# Tuning a nanobody against a Cytobacillus ferredoxin

The target is a putative ferredoxin from Cytobacillus, or possibly one domain of it.

Target sequence: MKYSVCKAEDLQIGQMKAFTVERKSIVVVRSQEGELYALRNVCPHKGPALSEGSLDGTCTANEPGEYNLEKVGEVIKCPWHNWEFDIKTGCSIFDPENVRVKTFDVIEEEGTVFVQV

Starting nanobody, numbered sequentially along the chain: QVQLQESGGGLVQPGGSLRLSCAASGLTSSTFYMGWFRQAPGKEREFVAMIRWDTGRTDYADSVKGRFTISRDNGKNTVYLQMDSLKPEDTAVYYCAASKILSTRYYLESLYSSWGQGTQVTVSS

Predicted complex (target, then binder):
């Protein structure tokens, strides 16, 4: 079932907001590409709300002495221990095979944002 | 009511190029996807490319990345598919499609409620 959560204009590029949908806390994020993603708004490490963290990129080094910031606006960092999650997959950046946050489908129709639970 | 009309199909040799056009009417806002799908004989219709009209964001099927380019002309409500380095496996009927529902599942034909009649592209020596 899809549930209206906000207007499309309420979620600008790089913004995230938490909503309660069917008694679940869900964070909705507008990526740098303008697409919307939704995740369960609970960090699996100790349980803080992901929406109270930050929306950033992740640092990588492909060669010695290299420093790159990747996935700008596509990584949620948990507020208490800086665990990093990909907004598109819900997977932990550093332990993607074992740590994941549940994702939900999001649609935009006629200026309204809906989450499918 | 949204109406879509493709044009620009034809016969071309391998390695050649074609440019498809899709004229759209009846769109009342800028928040929609336009997409190209194709269907080869005996196969299911498959995603080729999409453009988000309001932002210009594009995406492509892996099989066409680097060879096909989707673009738009806002003044004419027209979407283009430039097809370069064509291969025999690109032979198909190409369909233009539009969706007022925005979703990261834009590669699924079921998202699109408006469809053109299709234009034949044949790549043969």
């Amino acid at each position: 079932m899809k549930y209206s959560v906000c207007k499309a204009e309420d979620l600008q590029i790089g913004q995230m907001k938490a909503f309660t949908v069917e008694r679940k806390s869900i964070v909705v994020v507008r990526s740098q590409e303008g697409e919307l993603y939704a995740l369960r708004n609970v960090c699996p490490h100790k349980g803080p709300a992901l929406s109270e963290g930050s929306l950033d990129g992740t640092c990588t080094a492909n060669e010695p002495g290299e420093y790159n910031l990747e996935k700008v606006g596509e990584v949620i960092k948990c507020p208490w221990h800086n665990w990093e999650f990909d907004i598109k997959t819900g997977c932990s950046i550093f332990d993607p095979e074992n740590v994941r946050v549940k994702t939900f489908d999001v649609i935009e129709e006629e200026g309204t944002v809906f989450v499918q639970v | 009511q949204v109406q879509l009309q493709e044009s620009g199909g034809g016969l071309v040799q391998p390695g050649g190029s074609l440019r498809l056009s899709c004229a759209a009417s009846g769109l009342t806002s800028s928040t929609f996807y336009m997409g190209w799908f194709r269907q080869a004989p005996g196969k299911e219709r498959e995603f080729v490319a999409m453009i988000r009209w309001d932002t210009g964001r594009t995406d492509y099927a892996d099989s066409v990345k680097g060879r096909f380019t989707i673009s738009r002309d806002n003044g004419k409500n027209t979407v283009y598919l430039q097809m370069d380095s064509l291969k025999p496996e690109d032979t198909a009927v190409y369909y233009c499609a539009a969706s007022k529902i925005l979703s990261t599942r834009y590669y699924l034909e079921s998202l699109y409620s408006s469809w053109g009649q299709g234009t034949q592209v044949t790549v043969s020596s």

All structures and binding effects here are computed predictions, not experimental findings.

## Design 1

The Asp54Arg, Ile101Tyr, Leu102Met variant is predicted to bind far less tightly than the starting nanobody, which remains the current lead. In the original CDR3, Ile101 rests against target Ile107 and Glu109, while Leu102 pairs backbone to backbone with target Glu108. Asp54 has no lasting contact. The variant cannot be placed reliably, so the cause is unclear.

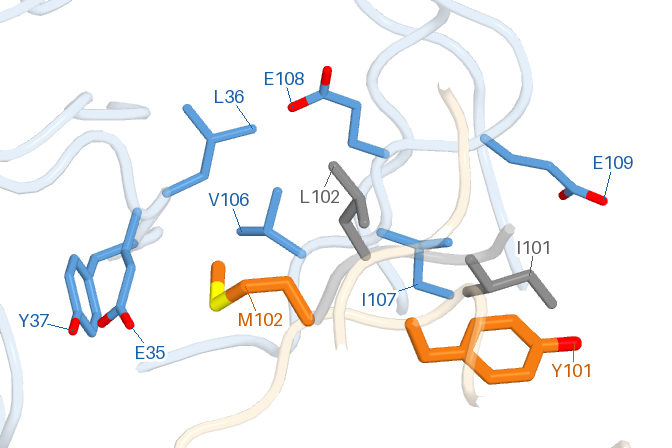
Leu102Met and Ile101Tyr near target Leu36 and Ile107 to Glu109, with old side chains gray, new ones orange and target residues blue. These views use one predicted model apiece and draw its polar contacts as dashes; some don't hold up in repeat predictions, and the text doesn't count them.

## Design 2

For Arg52Ile, Leu102Val and Thr104Val, the computed result is a large loss, with no dependable pose. In the lead, Arg52 forms a salt bridge with target Glu108, and Thr104 lies against target Glu35 and Tyr37. Removing a charge and a hydroxyl may suit this acidic surface poorly.

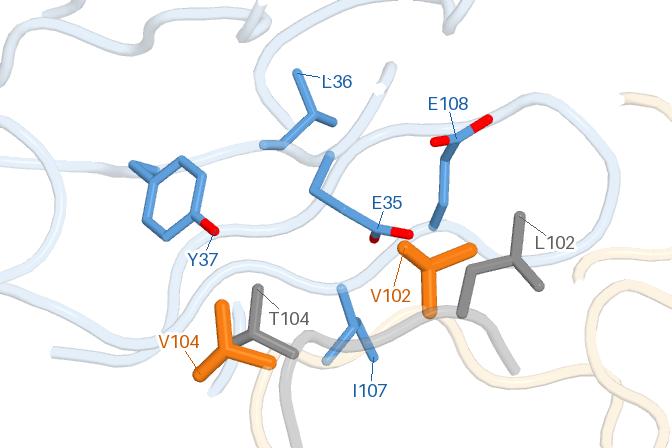
Leu102Val and Thr104Val, overlaid on the earlier pose, near target Glu35, Tyr37 and Glu108.

## Design 3

On this prediction, Tyr33His, Arg52His and Arg57Asn would make binding much weaker. The lead's Tyr33 hydrogen-bonds to target Glu35, and its Arg57 forms salt bridges with target Glu33 and Glu35. The new pose is uncertain, but shorter, largely neutral side chains probably cannot replace the arginines.

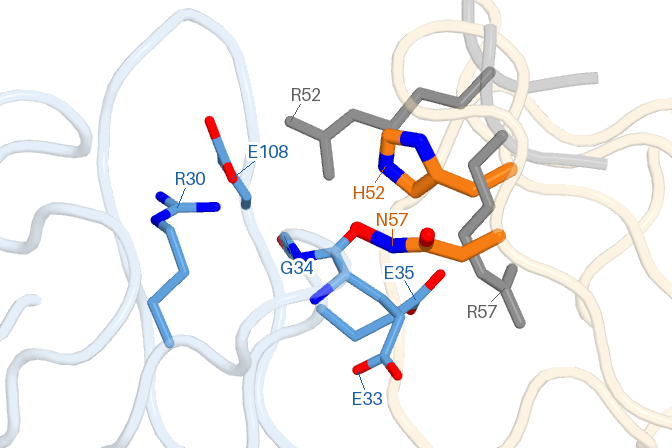
Arg57Asn and Arg52His near target Glu33, Glu35 and Glu108.

## Design 4

The Ile101His, Arg105Tyr variant is expected to bind far more weakly than the current lead. No trustworthy pose emerges. Histidine makes a greasy contact more polar, and tyrosine cannot keep Arg105's salt bridge to target Asp105. Either could matter.

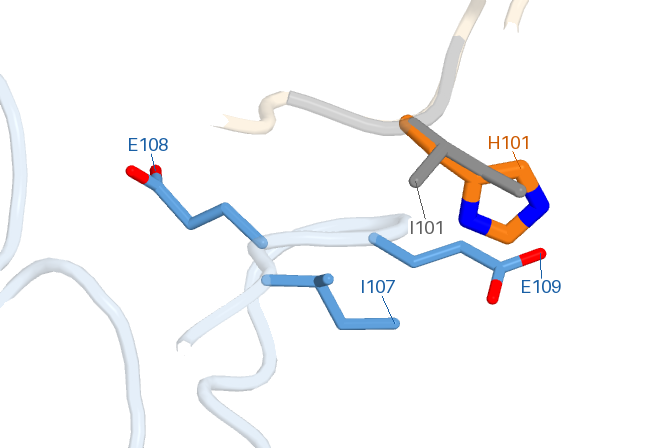
Ile101His, overlaid on the earlier pose, near target Ile107 to Glu109.

## Design 5

With Ile101Pro, Ser103Tyr and Ser110Asp, modelled binding drops steeply and the pose is unresolved. The lead's Ser103 only grazes the target, and Ser110 stays clear. Proline might distort CDR3 next to its backbone pairing, or tyrosine might crowd it.

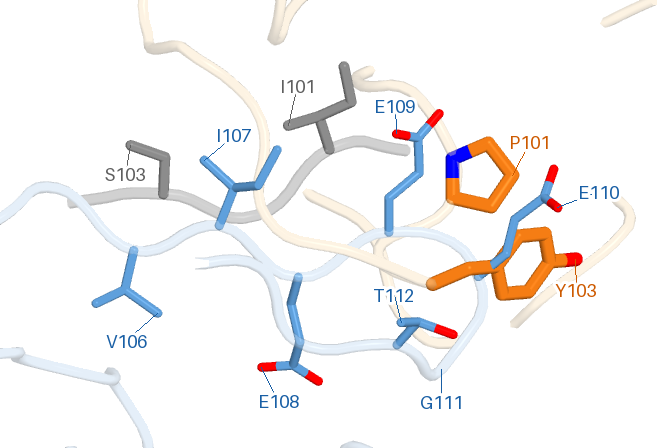
Ile101Pro and Ser103Tyr, overlaid on the earlier pose, near target Val106 to Glu110.

## Design 6

Thr31Val, Asp54Ser and Leu111Ile together are predicted to strengthen binding, and this design becomes the current lead. None of these positions holds a steady contact before or after.

Elsewhere, binder Phe32 settles against target Glu108, and Leu102 against target Leu36. Binder Arg52 leaves target Glu108, the Gly34 backbone and the like-charged Arg30, and now pairs with Glu35. Shedding aspartate's negative charge may help near an acidic surface, though no substitution is tested alone.

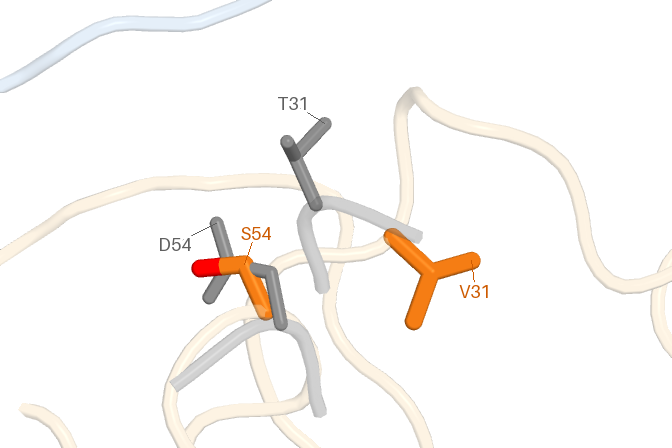
Thr31Val and Asp54Ser, with the old binder overlaid on the new pose and no target residue close enough to draw.

## Design 7

The Ile101Val, Leu102Tyr variant is predicted to bind much less tightly than the current lead. Yet Tyr102 adds hydrogen bonds to target Glu35 and the Leu36 backbone, and binder Thr104 gains others to target Asp105 and Val106. Meanwhile, the shorter Val101 loses target Ile107, binder Tyr33 releases Glu35, and Thr104 leaves Tyr37. These mixed changes do not readily explain so large a drop.

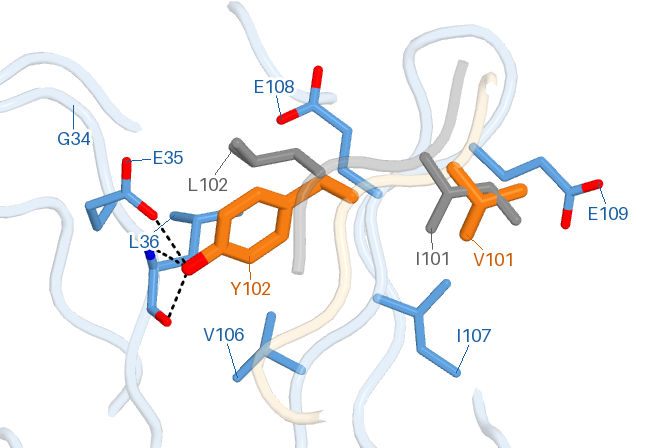
Leu102Tyr and Ile101Val near target Glu35, Leu36 and Ile107 to Glu109.

## Design 8

For Phe32Tyr and Arg52Lys, the computed result is a loss relative to the current lead. Tyr32 keeps the packing against target Glu108 and adds a hydrogen bond, while Lys52 preserves the salt bridge to target Glu35. The contacts offer no clear reason for the decline.

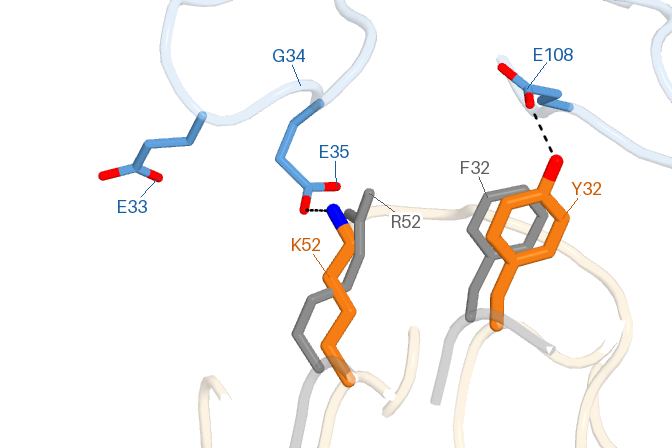
Arg52Lys and Phe32Tyr near target Glu35 and Glu108.

## Design 9

On this prediction, Phe32Val, Arg57Gly and Ile101Asp would weaken binding greatly, leaving no reliable pose. The lead's ring against target Glu108 and Arg57's bridge to target Glu35 both go. Asp101 would also face target Glu109, so charge repulsion may contribute.

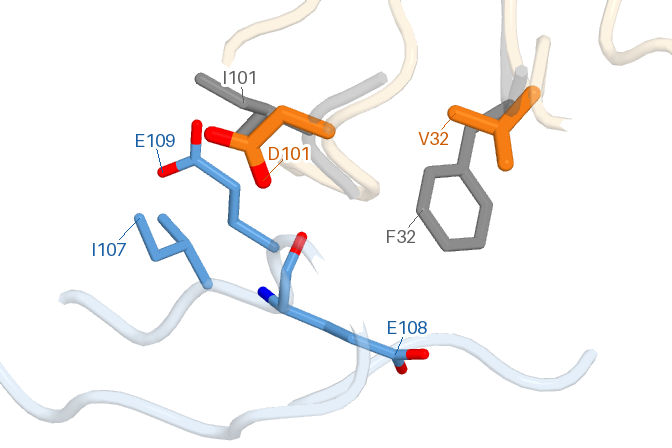
Ile101Asp and Phe32Val, overlaid on the earlier pose, near target Ile107 to Glu109.

## Design 10

The Ile101Phe, Leu102Gly, Arg105Asn variant is modelled as binding far more weakly than the current lead. Phe101 keeps isoleucine's partners. Gly102 retains the backbone bond but has no side chain to cover target Leu36 and Glu108. Asn105 trades the salt bridge to target Asp105 for a hydrogen bond, and binder Arg52 returns to its starting contacts. Backbone pairing alone seems insufficient.

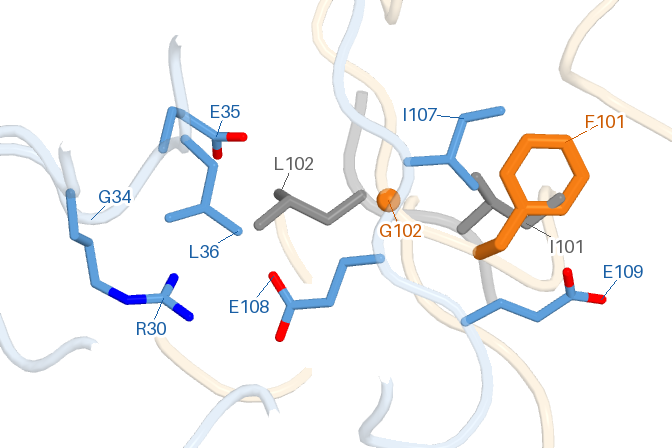
Leu102Gly and Ile101Phe near target Leu36 and Ile107 to Glu109.

## Design 11

Arg52Ile, Leu102Asn and Thr104Val give a large predicted loss, without a convincing pose. Isoleucine cannot maintain the salt bridge to target Glu35, and polar asparagine is probably a poor neighbour for target Leu36. Valine also removes the hydroxyl from the binder residue lying against target Tyr37.

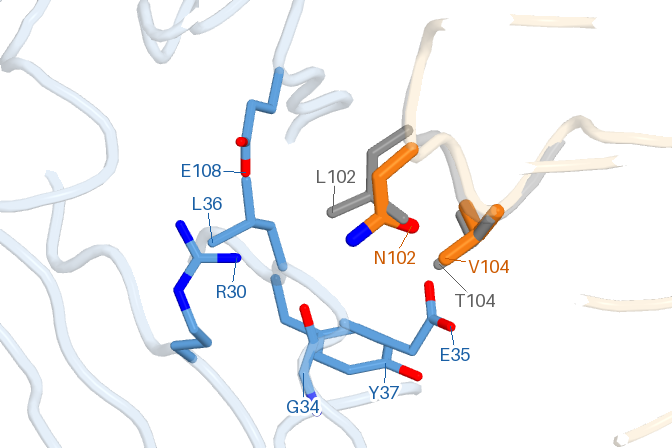
Leu102Asn and Thr104Val, overlaid on the earlier pose, near target Leu36, Tyr37 and Glu108.

## Design 12

Phe32Trp, Met34Leu and Leu102Tyr are expected to make binding stronger, and this design takes over as the current lead. Tyr102 spreads across target Glu35, Leu36 and Val106 to Glu108, hydrogen-bonding to the Leu36 backbone and keeping the backbone pairing with Glu108. Binder Thr104 gains hydrogen bonds to target Asp105 and Val106, and Arg52 gains one to the Glu33 backbone.

Trp32 only brushes the target, and Leu34 makes no steady contact. Binder Tyr33 loses target Glu35, and Ile101 loses target Ile107. Tyrosine's broad ring and hydroxyl look well suited here, but Design 7 also carries Tyr102, so its value apparently depends on the accompanying residues.

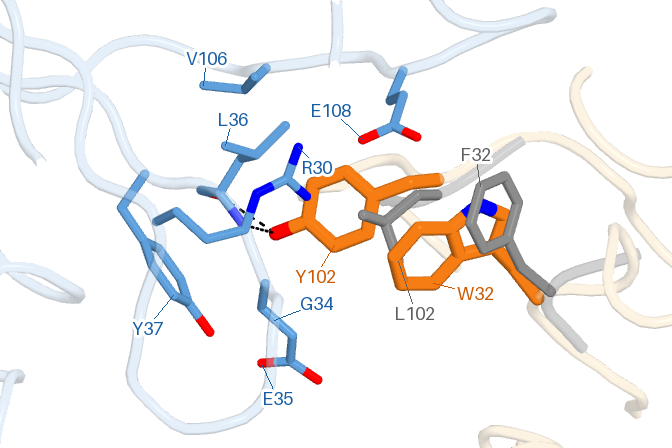
Leu102Tyr and Phe32Trp near target Glu35, Leu36, Val106 and Glu108.

## Design 13

The Ser103Thr, Arg105His variant is predicted to bind much less tightly than the current lead. His105 still hydrogen-bonds to target Asp105, but lacks arginine's salt bridge and its hydrogen bond to target Gln116. Thr103, like serine, makes only glancing contact. Between them, Thr104 loses its bonds to target Asp105 and Val106, suggesting that this stretch of CDR3 works as a unit.

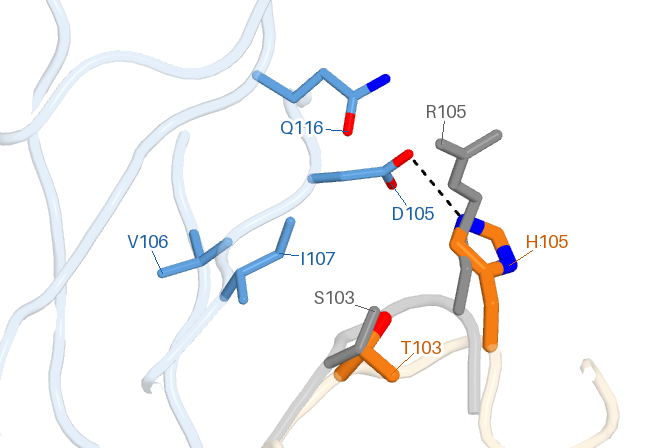
Arg105His and Ser103Thr near target Asp105, Val106 and Gln116.

## Design 14

For Arg52His, Lys100Pro and Tyr102Ala, the computed result is a severe loss and an uncertain pose. Alanine removes the ring spanning target Leu36 and Val106, and histidine probably forfeits the salt bridge to target Glu35. Lys100 only skims target Glu108, but proline could reshape the loop.

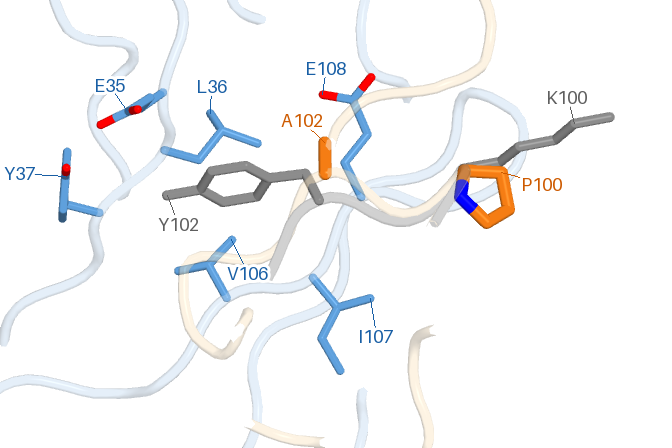
Tyr102Ala and Lys100Pro, overlaid on the earlier pose, near target Leu36, Val106 and Glu108.

## Design 15

On this prediction, Tyr102Arg and Arg105Leu would make binding far weaker, with no settled pose. The positive charge moves from beside target Asp105 to a partly hydrophobic patch around target Leu36 and Val106. Placement seems to matter more than net charge.

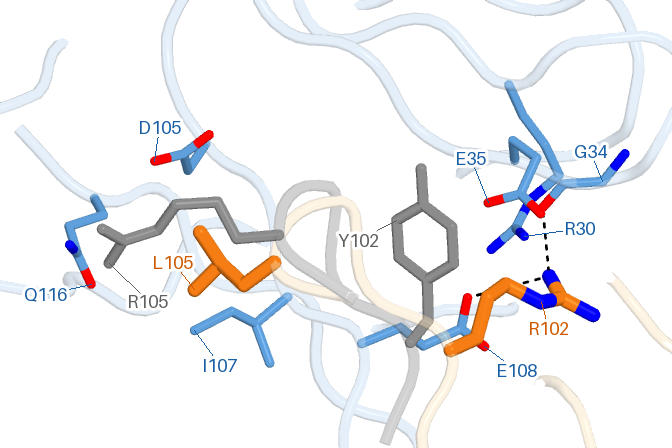
Tyr102Arg and Arg105Leu near target Glu35, Asp105 and Glu108.

## Design 16

The Ser54Arg, Tyr106Pro variant is predicted to bind more tightly and becomes the current lead. Neither position touches the target steadily, before or after. Binder Arg57 gains packing and a salt bridge with target Glu33, despite approaching the like-charged Lys88, while Arg52 loses its bond to the Glu33 backbone.

Added positive charge or a stiffer CDR3 may help indirectly. Arg54 also appears in Design 1, so it does not ensure a gain.

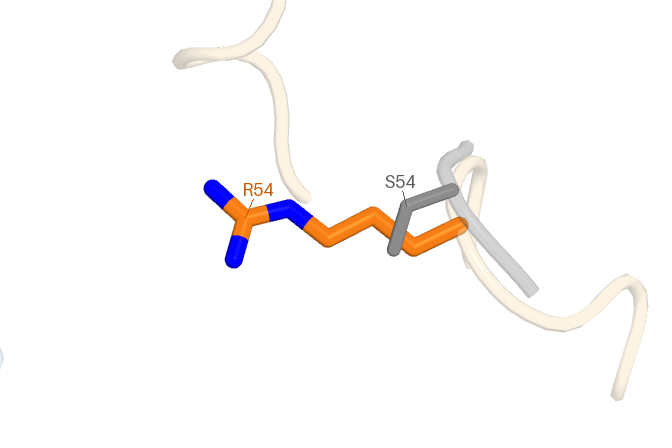
Ser54Arg, with no target residue close enough to draw.

## Design 17

Arg57His and Tyr102Asn bring a steep loss in modelled binding, and the variant cannot be positioned with confidence. Histidine is unlikely to sustain the salt bridges to target Glu33 and Glu35, and asparagine is probably too small to cover what tyrosine does.

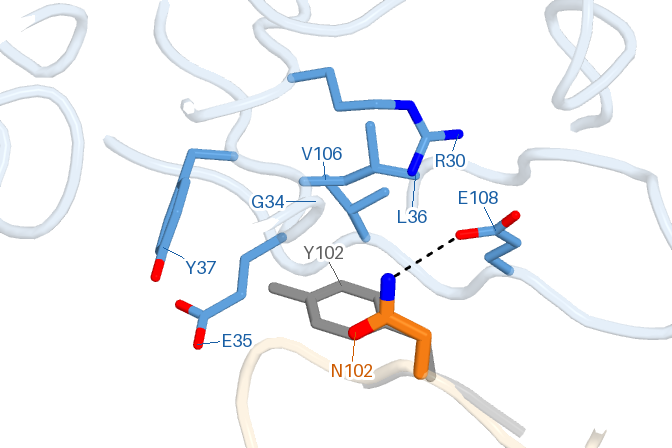
Tyr102Asn near target Glu35, Leu36, Val106 and Glu108.

## Design 18

Thr55Pro, Arg57Tyr and Ile101Val are predicted to weaken binding, so the current lead stays. Pro55 loses threonine's packing against target Glu33. Tyr57 gives up the salt bridges and merely grazes target Glu35. Val101 still contacts target Glu109, which points tentatively to the CDR2 substitutions.

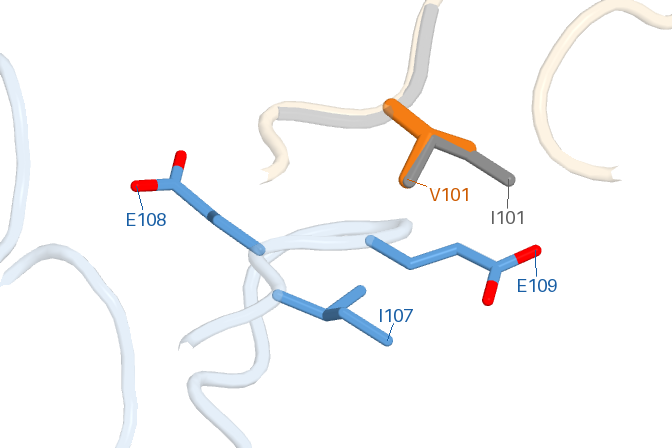
Ile101Val near target Ile107 to Glu109.

## What this target wants from a binder

Design 16 is the best overall, with a confident modelled interface and far stronger predicted binding than the start. It carries Thr31Val, Phe32Trp, Met34Leu, Asp54Arg, Leu102Tyr, Tyr106Pro and Leu111Ile.

Final sequence: QVQLQESGGGLVQPGGSLRLSCAASGLTSSVWYLGWFRQAPGKEREFVAMIRWRTGRTDYADSVKGRFTISRDNGKNTVYLQMDSLKPEDTAVYYCAASKIYSTRPYLESIYSSWGQGTQVTVSS

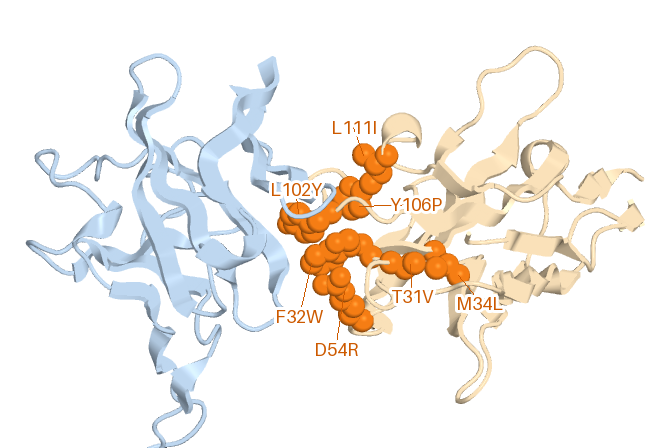
The whole final complex, with the target pale blue, the binder pale orange and side chains that differ from the start as orange spheres.

The predictions favor a CDR3 that pairs its backbone with the target strand at Val106 and Glu108. On the binder, that goes with isoleucine at 101 against target Glu109, a large side chain at 102 over target Leu36 (tyrosine in the best design), a small serine at 103, and threonine at 104 to pack against target Tyr37 and hydrogen-bond to Asp105.

They also favor arginines facing the target's acids: Arg52 for Glu35, Arg57 for Glu33 and Glu35, and Arg105 for Asp105. Binder Thr55 adds packing against target Glu33. Positions without direct contacts are worth exploring too, since Designs 6 and 16 change only those.

The predictions argue against replacing those three arginines, shrinking position 102, or putting proline or an acid at 101. Because substitutions always come in groups here, these are patterns across designs rather than isolated effects.